Changes to a minibinder against the Rieske domain of YhfW

The target is the Rieske domain of YhfW, a putative Rieske 2Fe-2S iron-sulfur protein from Bacillus subtilis.

Target sequence: KPDVQFEDISPGEGKAVTINGRRAGAFRDETGCLHLVDTTCTHLGCEVEWNDSEHTWDCPCHGSRFKPSGEVVEGPAIKPLKQIDLD

Starting minibinder: GKKYNRAEVLGIDPEENPKEYIRLDQKGKIFVFINIDKDELKKLDEDEIYDIMKKYIDIAKDKGYSLEHYDIEPYFLFLRFKKN

The two are predicted to dock like this:
């Protein structure tokens, strides 16, 4: 059952969202698939922010960067963002 | 996507400073990482740590940036600068 709250996220777009009261990030890829991540940076727990120019989740505290699906691009974080599974 | 040469923002030659790494965030702040051995870092007092950072604080000030925050991490000193 698709989640209506994510219908406004276009392919190639990432957006901060709230899922069950928890902070999260949603990215819709070019095939229309939705990728959900916990926006808690895996370095020291700051909230990452979407970078629309680079298509990354960027941590404002120490500059860690993550791919839209959560894999690490730049440290100091070394673990990917936690994946969130709906259903 | 293009890669940013963060050292050029501060006018610092990466070839001259192989133990440092500099990043620019999407909001225009500058992050500086000064790599230092964990055991050496533990031996430094606050004045000695400031002396290490002073080069970057002075360069950033000349470029219109102020030190916003610093951290002592296990393997590096971290400095974050914001534009004045």
């Amino acid at each position: 059952k698709p989640d209506v709250q994510f219908e406004d996220i276009s392919p190639g777009e990432g957006k901060a969202v709230t899922i069950n009261g928890r902070r999260a990030g949603a990215f819709r890829d070019e095939t229309g698939c939705l990728h959900l991540v916990d926006t808690t940076c895996t370095h020291l727990g700051c909230e990452v922010e979407w970078n629309d120019s680079e298509h990354t989740w960027d941590c404002p505290c120490h500059g860690s960067r993550f791919k839209p699906s959560g894999e690490v691009v730049e440290g100091p974080a070394i673990k990917p963002l936690k994946q969130i599974d709906l259903d | 996507g293009k890669k940013y040469n963060r050292a050029e923002v501060l006018g610092i030659d990466p070839e001259e400073n192989p133990k440092e790494y500099i990043r620019l965030d999407q909001k225009g702040k500058i992050f500086v990482f000064i790599n230092i051995d964990k055991d050496e870092l533990k031996k430094l007092d606050e004045d000695e740590i400031y002396d290490i950072m002073k080069k970057y604080i002075d360069i950033a000030k000349d470029k219109g940036y102020s030190l916003e925050h610093y951290d002592i991490e296990p393997y590096f000193l971290f400095l974050r600068f914001k534009k004045n």

All structures were predicted, and every effect on binding was computed from them rather than measured.

Trial 1. Lys19Asp reversed the charge of a binder loop residue that had no lasting contact with the target. The variant ranked higher than the starting design and became the template, the design on which further changes were made and against which they were judged. Asp19 also stayed clear of the target, so the contacts did not explain the gain.

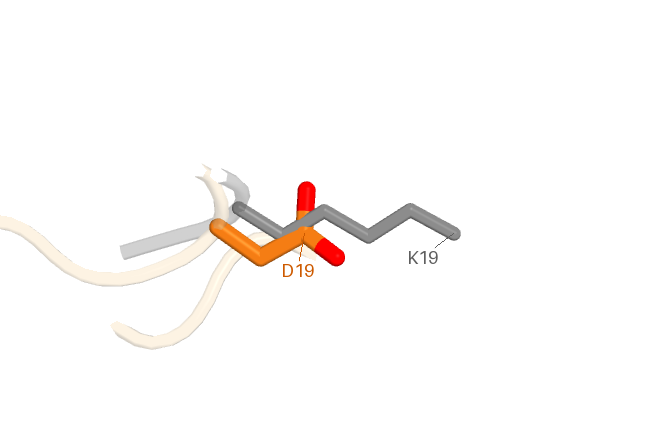
Lys19Asp, with the old side chain gray and the new one orange; target residues, blue in these close-ups, are too distant to appear here. The close-ups each come from a single predicted structure, whose polar contacts are dashed; the text goes by what most predictions agree on, which may be fewer bonds.

Trial 2. Lys3Phe/Glu40Lys altered a loop position and a position in the binder's first helix, neither of which had engaged the target. Predicted binding was stronger, and both changes were kept. Phe3 lay against the target's Arg65, Val73 and Glu74, while Lys40 remained out of contact. An aromatic ring can cover a valine and the aliphatic stems of charged residues, which made Phe3 the likelier contributor, though it was not tested alone.

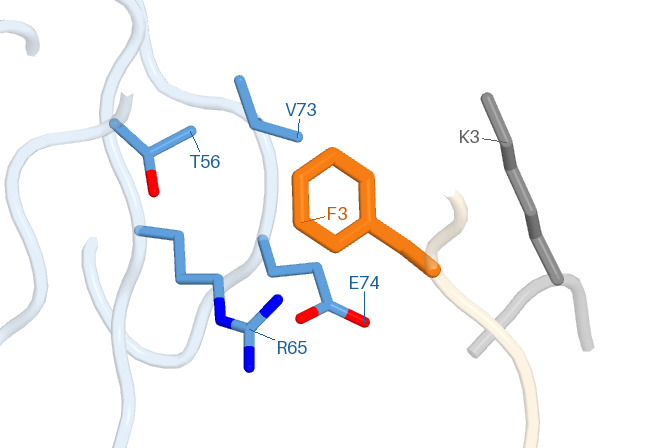
Lys3Phe near target Thr56, Arg65, Val73 and Glu74, with the old binder laid onto the new pose.

Trial 3. Lys27Arg/Phe33Leu/Asp71Glu/Phe78Glu replaced four interface residues. Lys27 had formed a salt bridge with the target's Glu49, and Phe33 had rested on its Pro76. Asp71 had hydrogen-bonded to target His62, which Phe78 also touched. The variant ranked far lower, and the template stood. No reliable complex was predicted. Putting a carboxylate in place of the ring beside His62 may have been costly, but any of the four could have contributed.

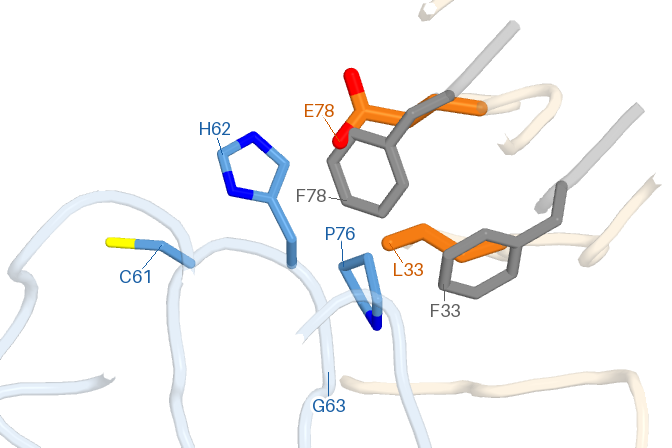
Phe33Leu and Phe78Glu with target Cys61, His62, Gly63 and Pro76.

Trial 4. Phe78Tyr added a hydroxyl to the ring on the binder's fourth strand that leaned against target His62. Predicted binding became much weaker, and the change was dropped. The binder could no longer be placed with any certainty. Since nothing else had changed, the site probably lacked either room or a hydrogen-bonding partner for the hydroxyl.

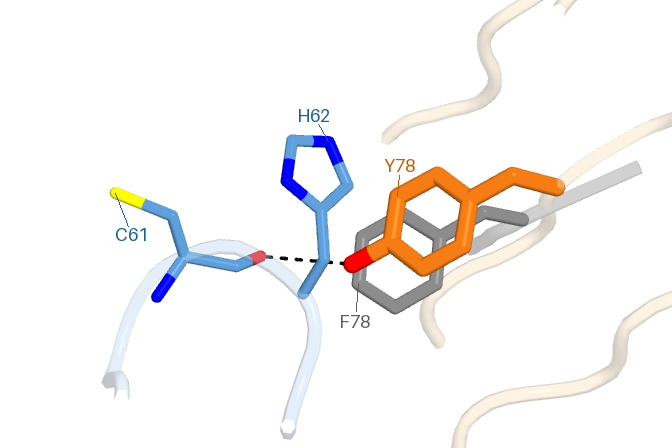
Phe78Tyr beside target Cys61 and His62.

Trial 5. Gln26Asp/Phe31Tyr changed the binder's first and second strands. Gln26 had hydrogen-bonded to the backbone of target Trp50 and touched Asn51, while Phe31 had covered target His62 and Gly63. This pair ranked much worse and was discarded, with no dependable binding arrangement emerging. Aspartate lacks glutamine's amide donor and might be repelled by the target's Glu49, and a tyrosine hydroxyl might crowd the His62 loop. The two effects could not be separated.

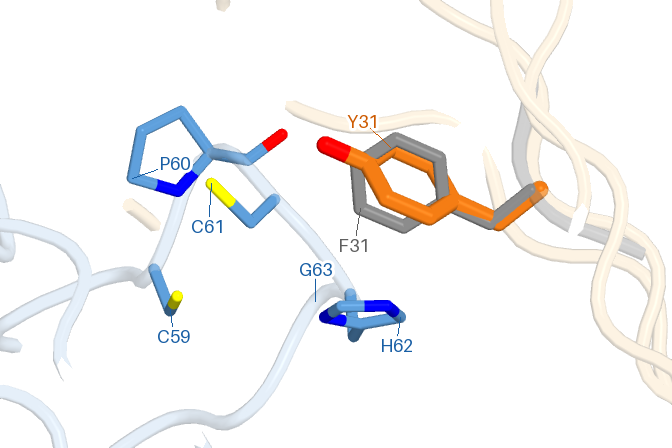
Phe31Tyr with the target stretch from Cys59 to Gly63, the variant laid onto the earlier design's pose.

Trial 6. Phe76Asn/Arg80Lys acted on the fourth strand, where binder Phe76 had touched target Pro76 and Arg80 had hydrogen-bonded to the backbone of target Cys61. The result was a far lower rank, so neither change was retained. The predicted placement was too uncertain to show new contacts. Lysine preserves the charge but lacks arginine's reach and flat array of donors, and asparagine offers little nonpolar surface; either loss could have mattered.

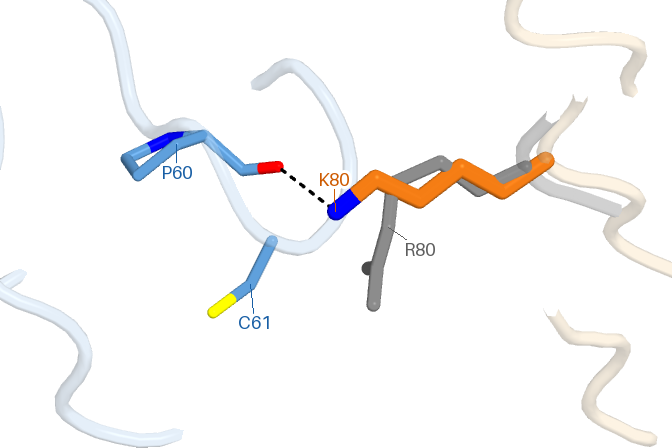
Arg80Lys next to target Pro60 and Cys61.

Trial 7. Phe31Met/Arg80Tyr exchanged the ring over target His62 and Gly63 for a flexible chain, and the arginine bonded to the Cys61 backbone for a ring. Predicted binding was far weaker, leaving the template as it was. Again no trustworthy complex formed. Both original residues had met the same target loop, so the pair plausibly spoiled the fit to it.

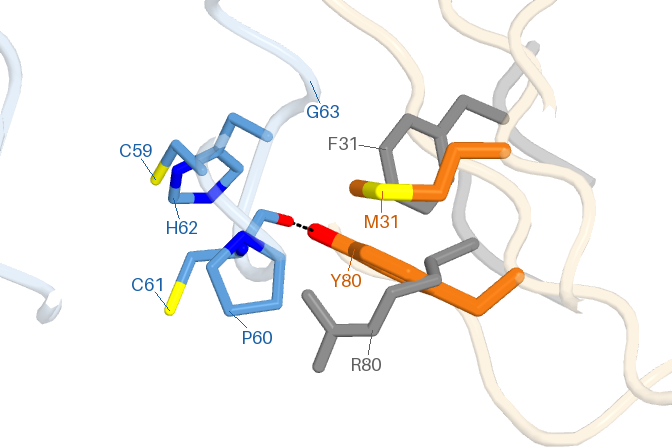
Phe31Met and Arg80Tyr along target Cys59, Pro60, Cys61, His62 and Gly63.

Trial 8. Phe33Tyr added a hydroxyl to the second-strand ring that had rested on target Pro76. It ranked better and entered the template. Tyr33 made a hydrogen bond to the backbone of target His62 in place of the proline contact, and binder Phe3 also reached target Glu54. The same substitution had been costly at position 78; here the hydroxyl found a polar partner, which likely accounted for the gain.

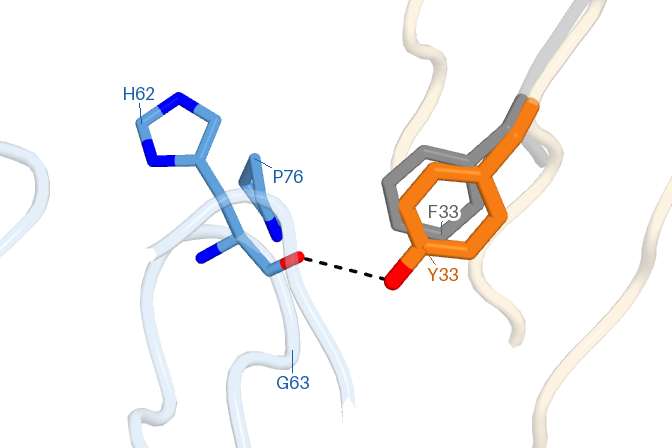
Phe33Tyr with target His62, Gly63 and Pro76.

Trial 9. Glu73Lys reversed a charge on the binder's third strand, where the glutamate had only grazed the target's His43, Leu44 and His62. The variant ranked far below the template and was set aside. Its position on the target was left unresolved. A long, positively charged side chain seemed to suit this histidine-lined spot poorly, however light the original contact had been.

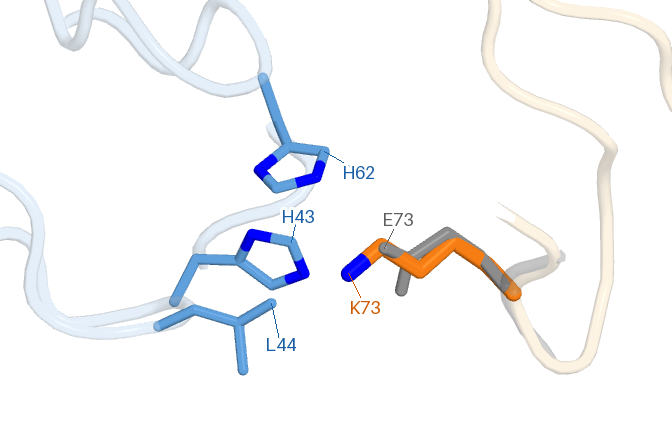
Glu73Lys near target His43, Leu44 and His62, the variant laid onto the earlier design's pose.

Trial 10. Asp25Gly/Ile59Leu changed residues in the binder's first strand and second helix, both without persistent target contacts. The pair ranked higher and was carried forward. Neither new residue touched the target, but binder Glu73 gained a hydrogen bond to target His62. A small shift in how the binder sat may have helped, although it could not be traced to either change.

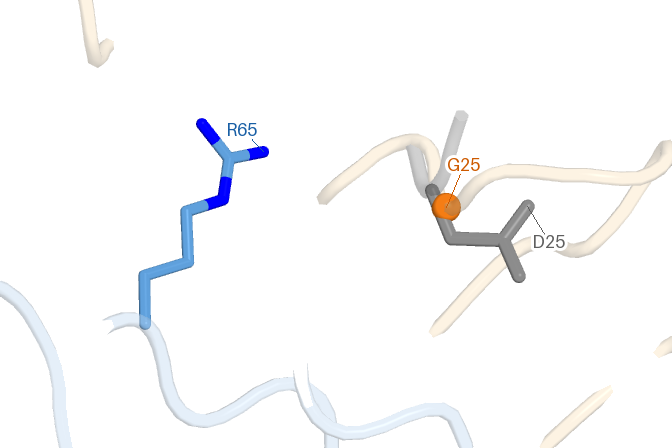
Asp25Gly near target Arg65.

Trial 11. Gln26Ile/Lys27Glu replaced the binder neighbors that had touched target Asn51 and formed the salt bridge with target Glu49. Predicted binding weakened sharply, and the template was retained. Ile26 met the target's Glu49, Asn51, Asp58 and Pro60. Glu27 lay against Pro60 and close to the like-charged Glu49, and binder Glu73 lost its bond to His62. Turning an attraction into a repulsion probably hurt, as may placing a nonpolar group among acidic residues.

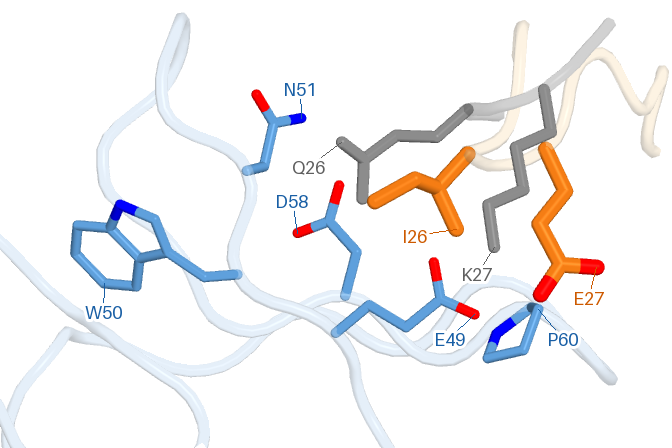
Gln26Ile and Lys27Glu with target Glu49, Trp50, Asn51, Asp58 and Pro60.

Trial 12. Leu24Ile/Gln26Phe/Glu73Asp/Phe76Tyr spanned three binder strands. Leu24 had made a backbone hydrogen bond to target Arg65, and Gln26 had touched Asn51. Glu73 had bonded to the target's His43 and His62, and Phe76 had met its Pro76. The combination ranked far worse and was not kept. Ile24 and Tyr76 made no lasting contact, the shorter Asp73 only brushed His43, and Phe26 lay on Glu49, Asn51 and Asp58. Binder Tyr21 gained a hydrogen bond to target Glu74, but Phe3 left Glu54 and Phe31 left Pro60. The scattered losses pointed to no single cause.

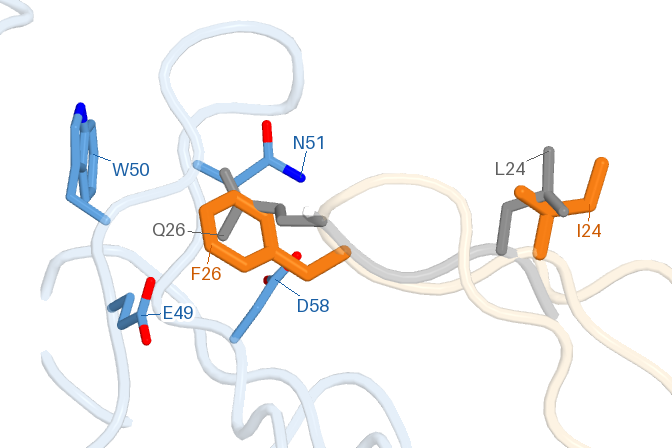
Gln26Phe and Leu24Ile with target Glu49, Trp50, Asn51 and Asp58.

Trial 13. Leu24Glu/Asp71Leu altered the binder residues that had supplied the backbone bond to target Arg65 and a hydrogen bond to target His62. The variant ranked lower, and the template stayed. Glu24 preserved the backbone bond, while Leu71 settled against target Leu44 and His62. Binder His69 gained a hydrogen bond to His62, but Phe31 and Glu73 lost their contacts with it. The reshuffling around that histidine was a likely cost.

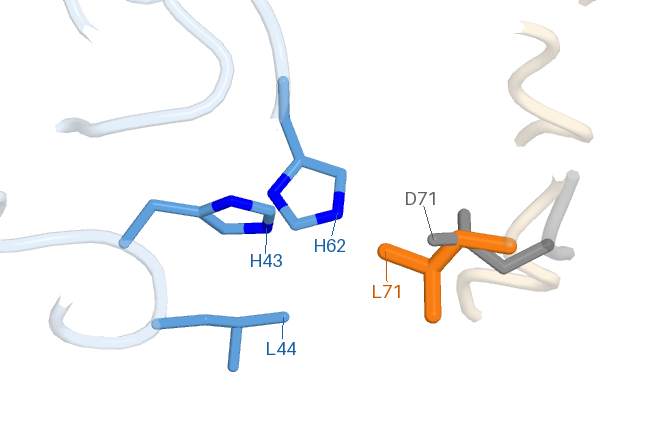
Asp71Leu beside target His43, Leu44 and His62.

Trial 14. Ile22Val/Lys38Glu/Glu73Leu/Lys82Ile changed three binder residues with no regular target contact, along with the glutamate bonded to target His43 and His62. Predicted binding was stronger, and all four changes joined the template. Only Leu73 touched the target, resting against His43, while binder Phe76 lost contact with target Pro76. Those glutamate hydrogen bonds were thus dispensable in this combination. Leucine may have covered the histidine ring without the cost of burying a charge, but the other changes could share the credit.

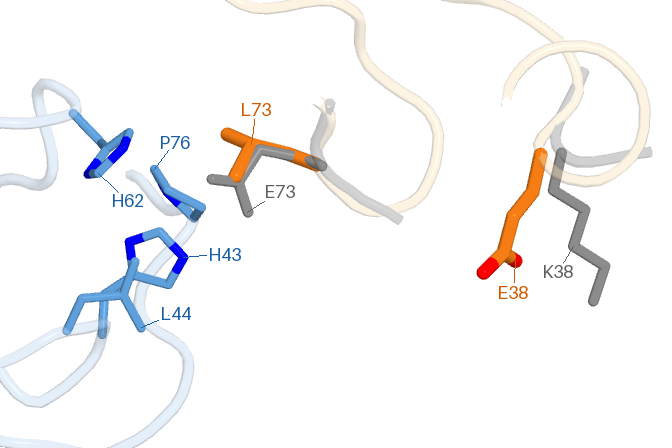
Glu73Leu and Lys38Glu, with target His43, Leu44, His62 and Pro76.

Trial 15. Gln26Met swapped the amide beside target Asn51 for a nonpolar chain of similar size. It ranked much lower and was dropped. Met26 touched the target's Glu49, Asn51 and Asp58. Binder Phe76 regained Pro76, but Phe31 lost Pro60 and Leu73 lost His43. This lone change suggested that the polar, acidic patch preferred glutamine, and that wider contact there could unseat other parts of the interface.

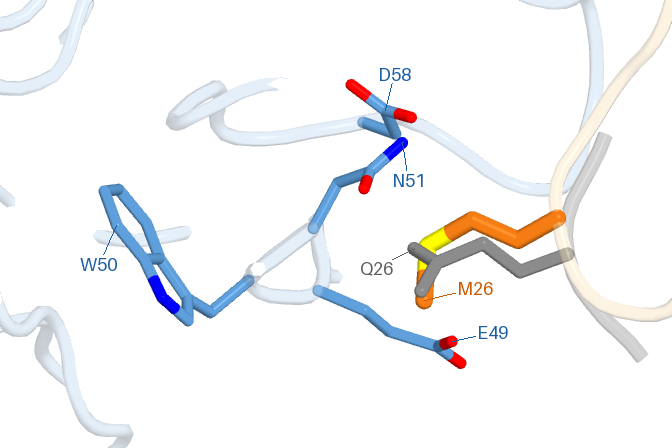
Gln26Met with target Glu49, Trp50, Asn51 and Asp58.

Trial 16. Phe3Tyr/Gln26Arg/Lys27Phe/Leu73Ile replaced the ring on the target's Glu54, Arg65, Val73 and Glu74, together with the binder's partners for Asn51, Glu49 and His43. Predicted binding was much weaker, so the template carried on. Tyr3 kept its neighbors except Glu54. Arg26 touched Asn51 and bonded to the Trp50 backbone, and Ile73 met His43 and Pro76. Phe27 scarcely reached Glu49, and binder Phe31 lost His62. The missing salt bridge was one plausible cause among several.

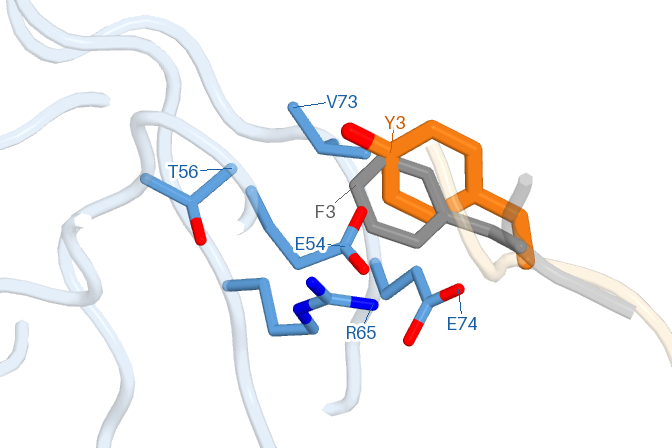
Phe3Tyr with target Glu54, Thr56, Arg65, Val73 and Glu74.

Trial 17. Leu24Tyr enlarged the first-strand residue that had made the backbone hydrogen bond to target Arg65. The variant ranked far worse and was rejected. Tyr24 held no contact with the target, although binder Phe76 returned to Pro76. The bond had survived with glutamate but not with isoleucine or tyrosine, so a branched or bulky group near the backbone may have displaced the strand.

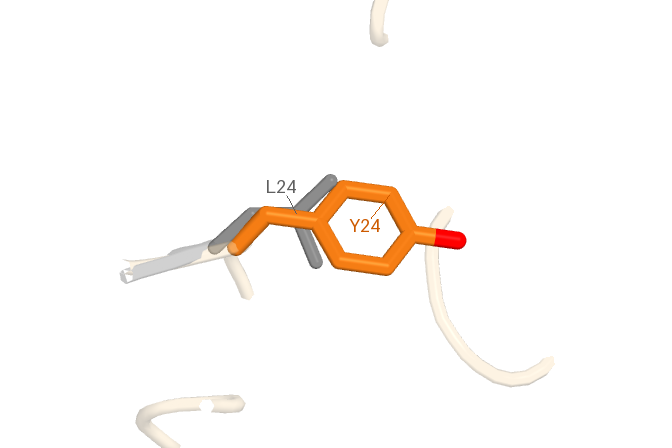
Leu24Tyr, with no target residue close enough to be drawn.

Trial 18. Asp71Ser/Phe78Leu shrank the binder's hydrogen-bonding partner for target His62 and the ring lying on target Cys61 and His62. The rank fell steeply, and neither change was kept. Ser71 still bonded to His62, and Leu78 touched His62 but no longer Cys61. Thinner coverage of the loop and a neutral partner for the histidine may both have counted.

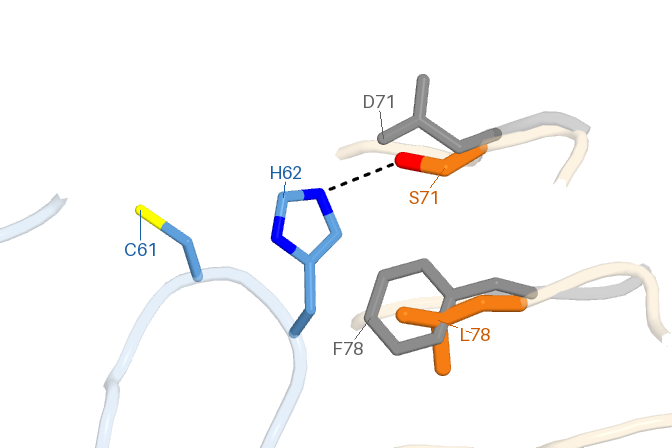
Phe78Leu and Asp71Ser beside target Cys61 and His62.

Trial 19. Lys27Ala/Lys29His/Phe78Arg/Arg80Pro replaced the lysine paired with target Glu49 and the lysine bonded to the backbone of target Pro60. It also replaced the ring on Cys61 and His62 and the arginine that touched Cys61 and bonded to its backbone. Predicted binding was far weaker, and the template remained. No credible complex was obtained. Several anchors were removed at once, and proline may also have distorted the fourth strand.

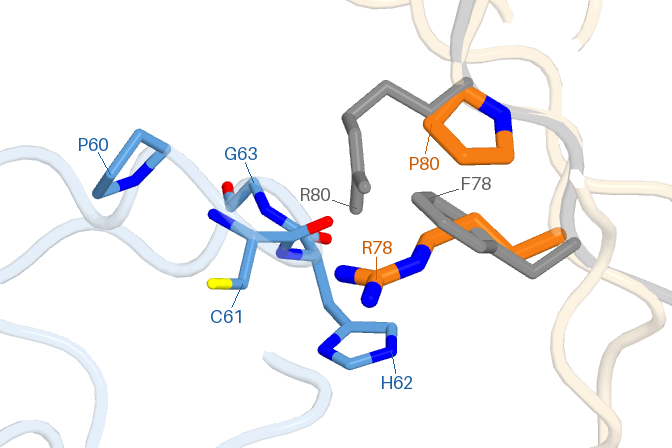
Phe78Arg and Arg80Pro with target Pro60, Cys61, His62 and Gly63, the variant laid onto the earlier design's pose.

The best design was the template from trial 14, which ranked far higher than the start and had a confidently predicted interface. It carried Lys3Phe/Lys19Asp/Ile22Val/Asp25Gly/Phe33Tyr/Lys38Glu/Glu40Lys/Ile59Leu/Glu73Leu/Lys82Ile.

Final sequence: GKFYNRAEVLGIDPEENPDEYVRLGQKGKIFVYINIDEDKLKKLDEDEIYDIMKKYIDLAKDKGYSLEHYDILPYFLFLRFIKN

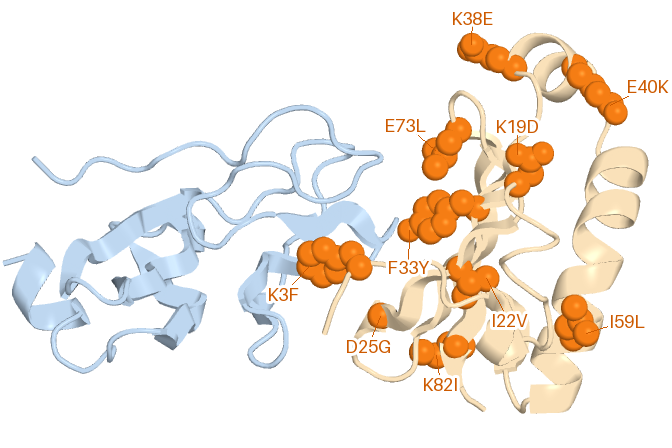
The final complex, with the target pale blue, the binder pale orange and side chains that differ from the start as orange spheres.

The predictions favored a binder that fitted closely around the target loop from Pro60 to Gly63. Phe31 and Phe78 covered it with plain aromatic rings, Asp71 bonded to His62, and Lys29, Arg80, Tyr33 and Arg23 bonded to the backbone of Pro60, Cys61, His62 and Gly63, respectively. Arg23 also paired with target Glu74 and bonded to the Gly75 backbone.

Around that loop, the favored design placed an aromatic Phe3 over the target's Arg65, Val73 and Glu74, and a nonpolar Leu73 against His43. It kept Leu24 for the backbone bond to Arg65, a polar Gln26 beside Asn51 and a positive Lys27 opposite Glu49.

Single changes argued against tyrosine at binder positions 24 and 78, methionine at 26 and lysine at 73. Replacing Lys27, Phe31, Asp71 or Arg80 also always ranked worse, though only ever alongside other changes. Extra contact alone was a poor guide: the predictions favored hydroxyls that had a partner, nonpolar groups kept off the acidic patch around Glu49, and undisturbed bonds to the target's backbone.